Engineer: The target is a carboxymuconolactone decarboxylase-like domain-containing protein from Yersinia, and the binder is a nanobody, numbered sequentially along its chain.

Target: MVEQRLYFSKLSPATYEALVSASMSLDKSSLPKMLIELIFMRVSQINGCAFCLDMHGKFLRNHGFDNAKMDVIAGWKLSNLFSEAERAALDWAEAVTHITTSGTPDSTFNALKAHFTDTQISDLTFAISIMNAFNRLAVSLRQ

Starting nanobody: QVQLQESGGGLVQPGGSLRLSCAASGTTYGPKYMGWYRQAPGKERELVASIFYDAWPKYAESVEGRFTISRDNVKNTLYLQMNSLKPEDTAMYYCRDRRTKSWGQGTQVTVSS

A model of the two together, with the target as the first chain:
Amino acid sequence: MVEQRLYFSKLSPATYEALVSASMSLDKSSLPKMLIELIFMRVSQINGCAFCLDMHGKFLRNHGFDNAKMDVIAGWKLSNLFSEAERAALDWAEAVTHITTSGTPDSTFNALKAHFTDTQISDLTFAISIMNAFNRLAVSLRQ
Amino acid sequence: QVQLQESGGGLVQPGGSLRLSCAASGTTYGPKYMGWYRQAPGKERELVASIFYDAWPKYAESVEGRFTISRDNVKNTLYLQMNSLKPEDTAMYYCRDRRTKSWGQGTQVTVSS
């Protein structure tokens, strides 16, 4: 059993609430809600956040996300279950999450333009960044 | 447009328990950020508990340890389990979708001997 280090939402309530509010503002995005949740799931896999994987996995399954597709998210590059738009978004999510090593290549960024508006790309990048922030808090403080 | 329906209120003795329910409908996806509020006579509406997805519950100090917020994602229903009830918990209880600021109709909880 992994014990919690600190209960950050209770200890830093104002900052936690601000981060939740930022996450909730994504509901105003024209990005499909299930795309955002797919990205949340993939980012959480990369960062190894079991708490976040359970939370977002439940959300996806409860809203009709296919179990076979769920099982292969980490292998998306070699799977035919993901649309070209989803593949571009997943590639970007990986690049931004690994930002210190990936360099967020121009080719990965430019592939997004075939599928998303500038506003949607900005929203997608915020979604990735916000999920990384929650993952870092939950993993480091052992939520 | 999300629609919220509270139920489960009633009259209970001090030390008793109640479980409030809030059914959400009228949305493609269930609301992610939900809360329970209460309003006692002559007072302003106050946050009692909130939950994000089905995690990170937050409680008002006055109810911490006695109340439990939870969510059934299959039924799209928010719950408030209220234990060790006190007369000062007497209030109209409302659920709220905190993103859209939608309110339910409320359910009365009365704690008296």
């Amino acid at each position: 059993m992994v014990e919690q280090r600190l209960y950050f939402s209770k200890l830093s309530p104002a900052t936690y609430e601000a981060l939740v509010s930022a996450s909730m503002s994504l509901d105003k995005s024209s990005l499909p809600k299930m795309l955002i949740e797919l990205i949340f799931m993939r980012v959480s896999q990369i960062n190894g956040c079991a708490f976040c994987l359970d939370m977002h996995g439940k959300f996806l399954r409860n809203h009709g996300f296919d179990n076979a597709k769920m099982d292969v998210i980490a292998g998306w590059k070699l799977s035919n279950l993901f649309s070209e738009a989803e593949r571009a978004a997943l590639d970007w999510a990986e690049a931004v999450t690994h930002i210190t090593t990936s360099g967020t290549p121009d080719s990965t960024f430019n592939a997004l333009k075939a599928h998303f508006t500038d506003t949607q790309i900005s929203d997608l990048t915020f979604a990735i960044s916000i999920m990384n922030a929650f993952n870092r808090l939950a993993v480091s403080l052992r939520q | 447009q999300v629609q919220l329906q509270e139920s489960g209120g009633g009259l209970v003795q001090p030390g008793g328990s109640l479980r409030l329910s809030c059914a959400a409908s009228g949305t493609t996806y269930g609301p992610k950020y939900m809360g329970w509020y209460r309003q006692a006579p002559g007072k302003e509406r106050e946050l009692v508990a909130s939950i994000f997805y089905d995690a990170w519950p937050k409680y008002a100090e006055s109810v911490e340890g006695r109340f439990t917020i939870s969510r059934d994602n299959v039924k799209n229903t928010l719950y408030l389990q209220m234990n060790s009830l006190k007369p000062e918990d007497t209030a109209m209880y409302y659920c709220r979708d905190r993103r859209t600021k939608s309110w339910g109709q409320g359910t009365q909880v009365t704690v008296s001997s």

Where is the site?

Analyst: On a mostly helical surface, where hydrophobic residues such as Val20, Met24, Phe51 and Phe59 lie among charged ones such as Glu17, Asp27 and Glu37. All structures and binding changes here are computed, not measured.

Engineer: What does Gly30→Thr in the binder's CDR1 do to the strength of the complex?

Analyst: It is predicted to strengthen it. Glycine offers only a backbone hydrogen bond to target His63. Threonine keeps that and adds side-chain hydrogen bonds to target Asn62 and His63, the likely benefit. This variant becomes the parent, the best design so far, on which further changes are made.

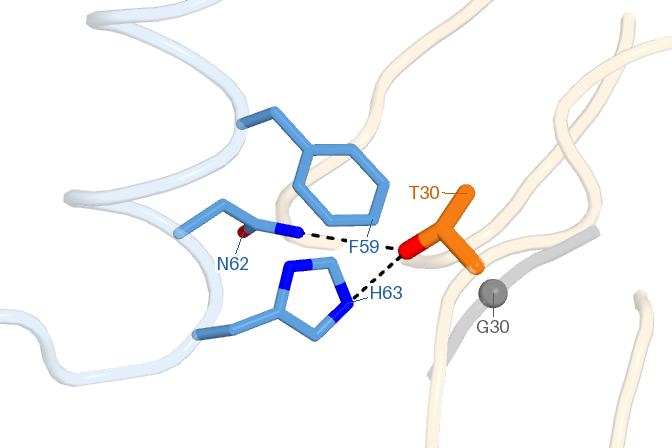
Gly30→Thr near target Phe59, Asn62 and His63, with the old side chain gray, the new one orange and target residues blue. Each close-up shows one of several predicted models, with close polar atoms joined by dashes; the description keeps to bonds found in a majority of the models.

Engineer: True or false: Tyr33→Phe in CDR1 would boost affinity.

Analyst: False; predicted affinity goes down. The ring still rests against target Val20 and Met24, but the hydrogen bond to Glu17 goes with the hydroxyl, which probably explains the drop. Tyrosine stays.

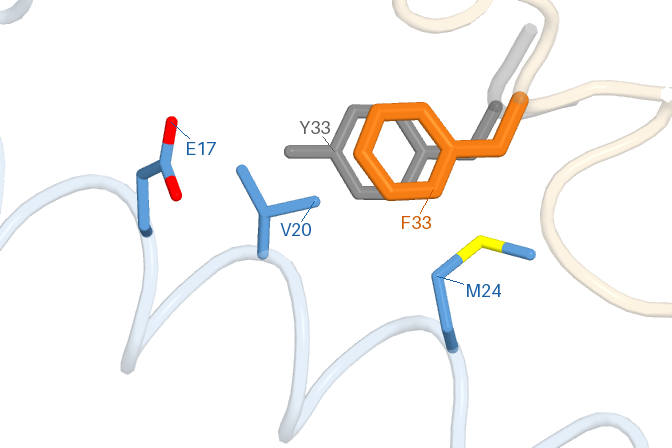
Tyr33→Phe beside target Glu17, Val20 and Met24.

Engineer: Would the binder bind better or worse after Trp56→Met in CDR2?

Analyst: Better, the prediction says, and the variant becomes the parent. Methionine keeps contact with target Phe8, Tyr16, Phe51 and Gln143, but gives up Ser9, Met55, Phe134 and the hydrogen bond to Gln143. Binder Tyr33 also switches its hydrogen bond from target Glu17 to Ser23. These contacts don't explain the gain, though a flexible chain may fit the aromatic pocket more easily.

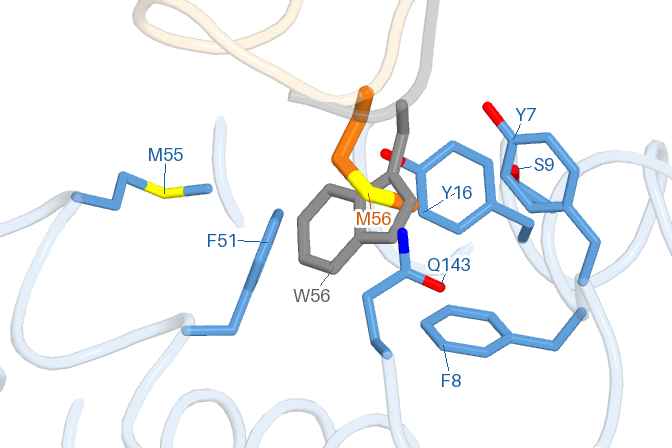
Trp56→Met among target Phe8, Tyr16, Phe51 and Gln143.

Engineer: What does Phe52→His in CDR2 do to binding?

Analyst: It sharply weakens predicted binding. Phenylalanine lies against target Val20 and Phe134, whereas histidine only grazes Tyr16 and Met55. A smaller, polar ring seems ill suited to this greasy patch.

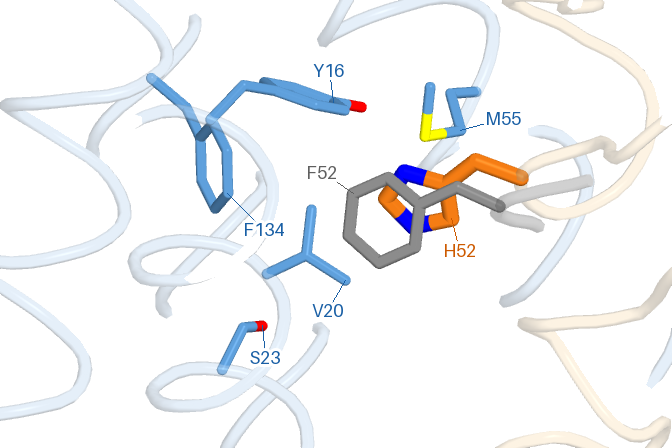
Phe52→His near target Tyr16, Val20, Met55 and Phe134.

Engineer: Is Tyr53→Ser in CDR2 harmful or helpful?

Analyst: Very harmful, by the prediction. Tyrosine hydrogen-bonds to target Glu37 and nestles against Met55, His56 and Phe59. With serine, the nanobody cannot be placed reliably. Serine has a hydroxyl too, but presumably lacks the reach and bulk to do either job.

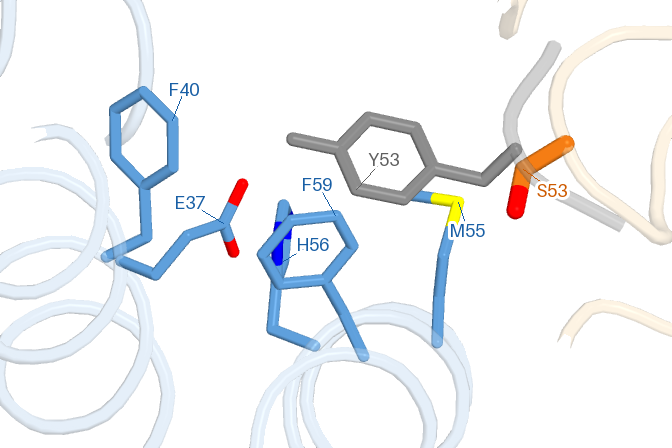
Tyr53→Ser near target Glu37, Met55, His56 and Phe59.

Engineer: How does Lys32→Arg in CDR1 affect the strength of the complex?

Analyst: Nothing notable is predicted. Both residues touch target Phe59 and form a salt bridge with Asp27. Arginine adds contact with Met24, but loses the bridge to Glu37 and approaches the target's like-charged Lys33. The effects may cancel, and the parent keeps lysine.

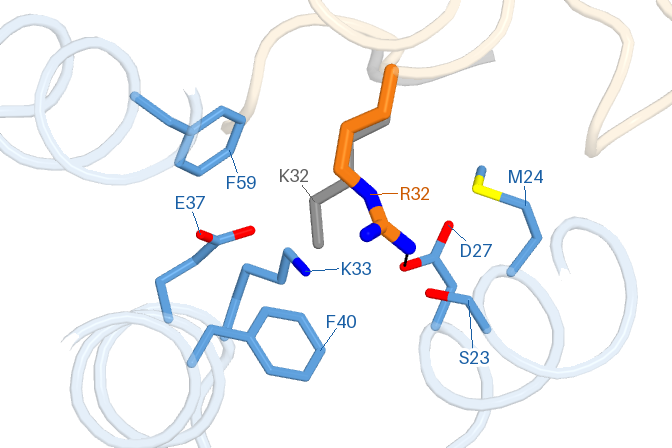
Lys32→Arg near target Met24, Asp27, Lys33, Glu37 and Phe59.

Engineer: True or false: Tyr53→Val + Asp54→Ser in CDR2 would raise affinity.

Analyst: False; predicted affinity falls steeply. The pair removes the tyrosine's ring and hydroxyl along with the aspartate's salt bridge to target Lys58, and no dependable binding arrangement emerges. Given the serine result at 53, losing tyrosine could be enough, so Asp54's own contribution is unknown.

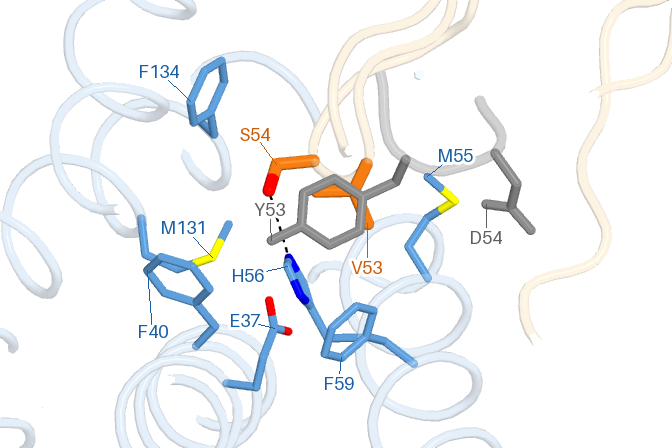
Tyr53→Val + Asp54→Ser near target Glu37, Met55, His56 and Phe59.

Engineer: Is binding better or worse after Met56→Val?

Analyst: Worse, as modelled. Valine still touches target Tyr16 and Phe51 but no longer reaches Phe8 or Gln143. Shrinking the side chain is evidently not enough: this pocket seems to reward methionine's length combined with its flexibility.

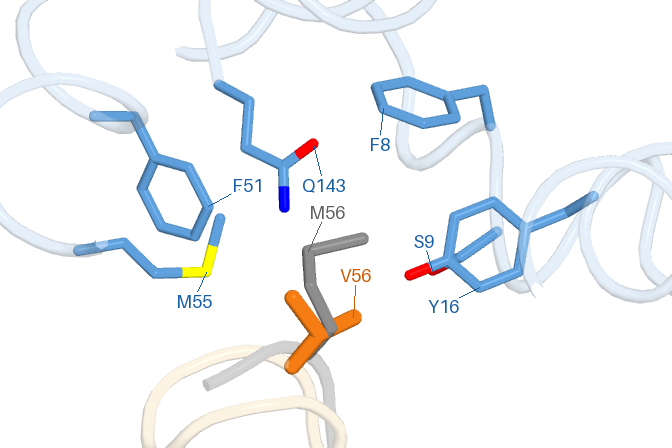
Met56→Val among target Phe8, Tyr16, Phe51 and Gln143.

Engineer: What does Thr30→Ile do to binding?

Analyst: It is expected to weaken it. Isoleucine is branched like threonine and keeps the backbone bond to target His63, but replaces the side-chain hydrogen bond with simple packing. That suggests the hydroxyl matters more than bulk.

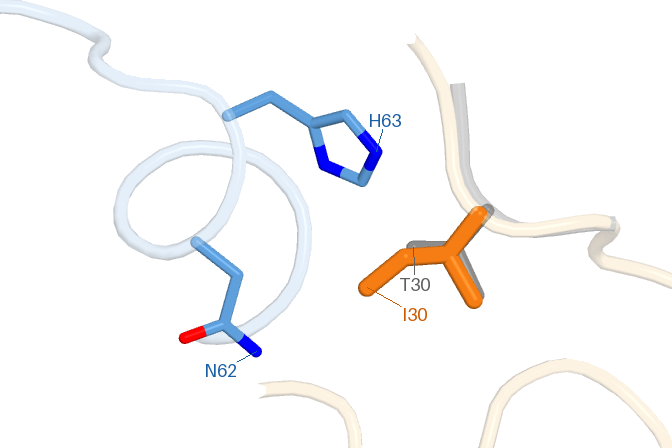
Thr30→Ile beside target Asn62 and His63.

Engineer: Does the reversion Thr30→Gly harm or help?

Analyst: It harms predicted binding. Glycine makes no lasting contact here, and binder Tyr29 takes over the backbone bond to target His63. That apparently cannot replace threonine's side-chain bond, so Thr30 stays.

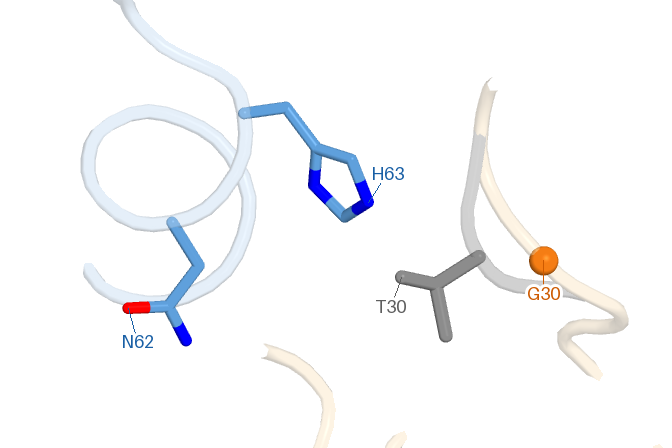
Thr30→Gly beside target Asn62 and His63.

Engineer: What does Lys58→Asn + Arg98→Lys, in the binder's CDR2 and CDR3, do to the complex?

Analyst: It strengthens it in the prediction, making this the new parent. Both old residues form salt bridges with target Glu17. Asn58 instead hydrogen-bonds to target Ser9, Lys98 only brushes Glu17, and binder Tyr33 regains its hydrogen bond to that glutamate. Those bridges thus appear dispensable, but neither change can be credited alone.

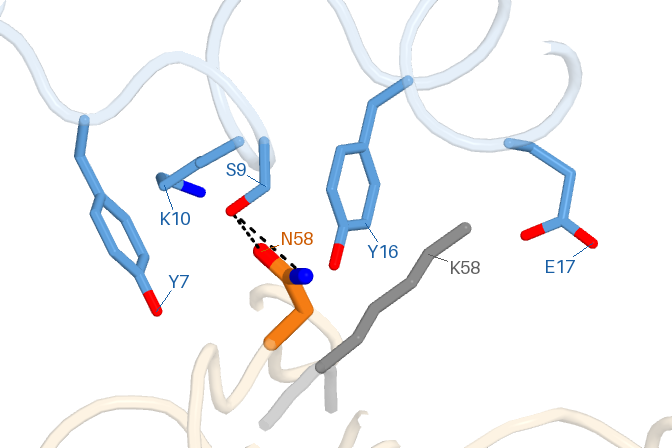
Lys58→Asn near target Ser9, Lys10 and Glu17.

Engineer: True or false: Tyr29→Phe in CDR1 would improve affinity.

Analyst: False; computed affinity stays about level. Either ring sits against target Lys33, Met34, Phe59 and His63, so this hydroxyl seems to add little. The parent is unchanged.

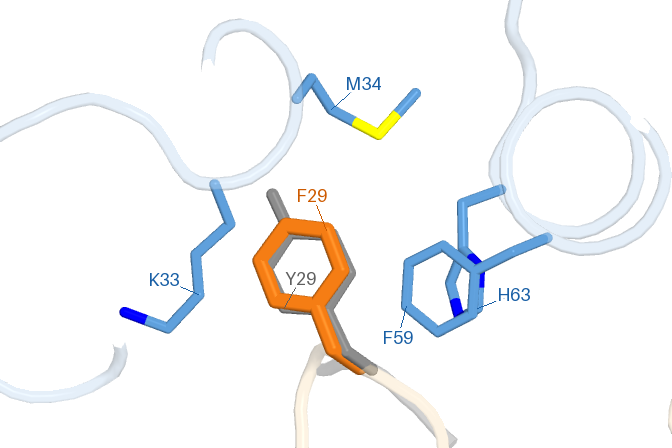
Tyr29→Phe against target Lys33, Met34, Phe59 and His63.

Engineer: Would the nanobody bind better or worse with Tyr33→Leu?

Analyst: Much worse, according to the prediction. Leucine keeps target Val20 but loses both packing and hydrogen bonding with Glu17. Nearby, binder Thr30 loses its backbone bond to target His63, and binder Lys32 loses target Glu37 and Phe59. Since phenylalanine costs less, the ring may help seat the whole loop.

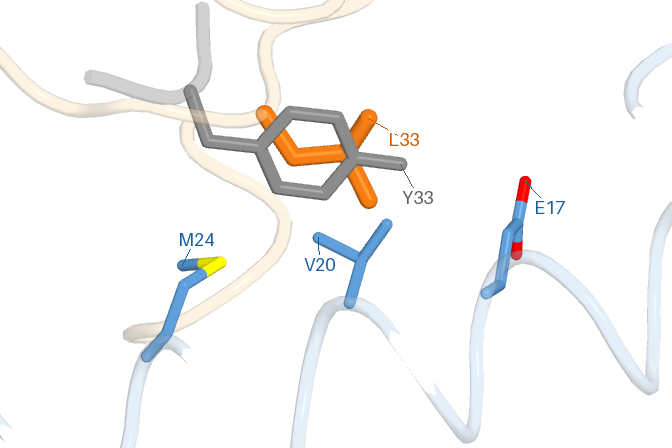
Tyr33→Leu beside target Glu17, Val20 and Met24.

Engineer: What happens to binding with Arg99→Gly in CDR3?

Analyst: Predicted binding strengthens, and this becomes the parent. Arginine leans on target Met24 and pairs with Asp27, but sits near the positive Lys28. Glycine hardly reaches Met24, which binder Tyr33 now contacts. Relief from repulsion or crowding may outweigh the lost salt bridge.

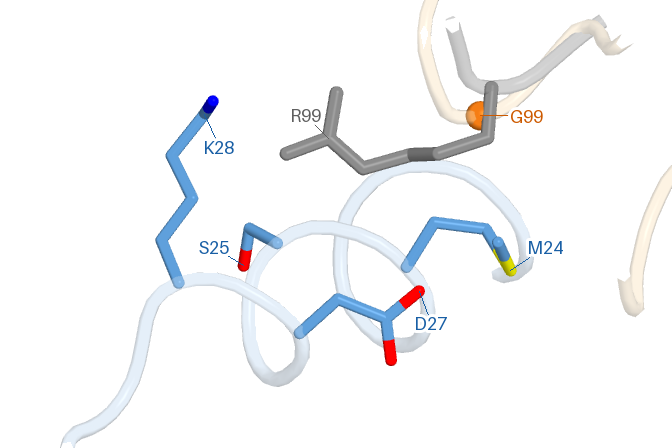
Arg99→Gly near target Met24, Asp27 and Lys28.

Engineer: Is Phe52→Asn harmful or helpful?

Analyst: It is predicted to be severely harmful. Phenylalanine covers target Val20, and with asparagine the complex has no trustworthy arrangement. As with histidine, a polar replacement seems unable to serve this hydrophobic spot.

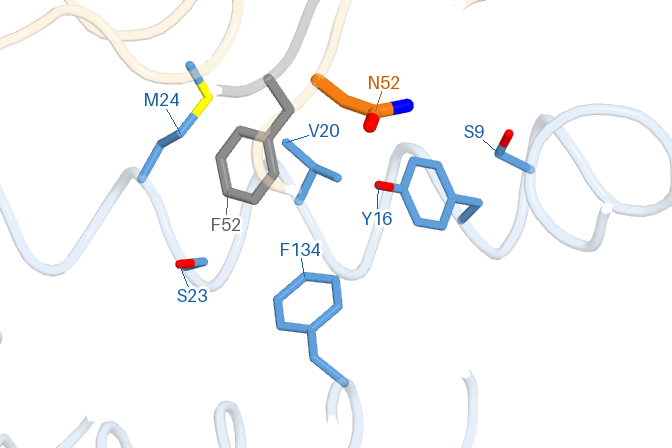
Phe52→Asn near target Tyr16, Val20, Met24 and Phe134.

Engineer: Which design is best overall?

Analyst: The one carrying Gly30→Thr + Trp56→Met + Lys58→Asn + Arg98→Lys + Arg99→Gly. It is predicted to bind far better than the start, with a confidently modelled interface.

Its sequence: QVQLQESGGGLVQPGGSLRLSCAASGTTYTPKYMGWYRQAPGKERELVASIFYDAMPNYAESVEGRFTISRDNVKNTLYLQMNSLKPEDTAMYYCRDKGTKSWGQGTQVTVSS

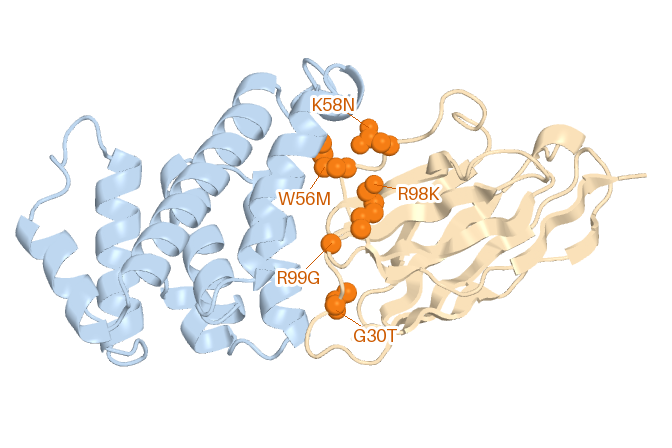
The whole final complex, with the target pale blue, the binder pale orange and side chains that differ from the start as orange spheres.

Engineer: So what does this target want from a binder?

Analyst: The predictions favor an interface carried by CDR1 and CDR2, with an aromatic core: Phe52 on target Val20, and Tyr33 and Tyr53 offering hydroxyls to target Glu17 and Glu37. Around it, they favor threonine at 30 to bond with target His63, and methionine at 56 in the aromatic pocket. Either ring tried serves at 29, and lysine or arginine at 32 pairs with target Asp27. Asn58 and Lys98 are supported only together. They disfavor polar replacements at 52, small residues at 53, valine at 56, losing the hydroxyl at 30 or 33, and arginine at 99 beside target Lys28.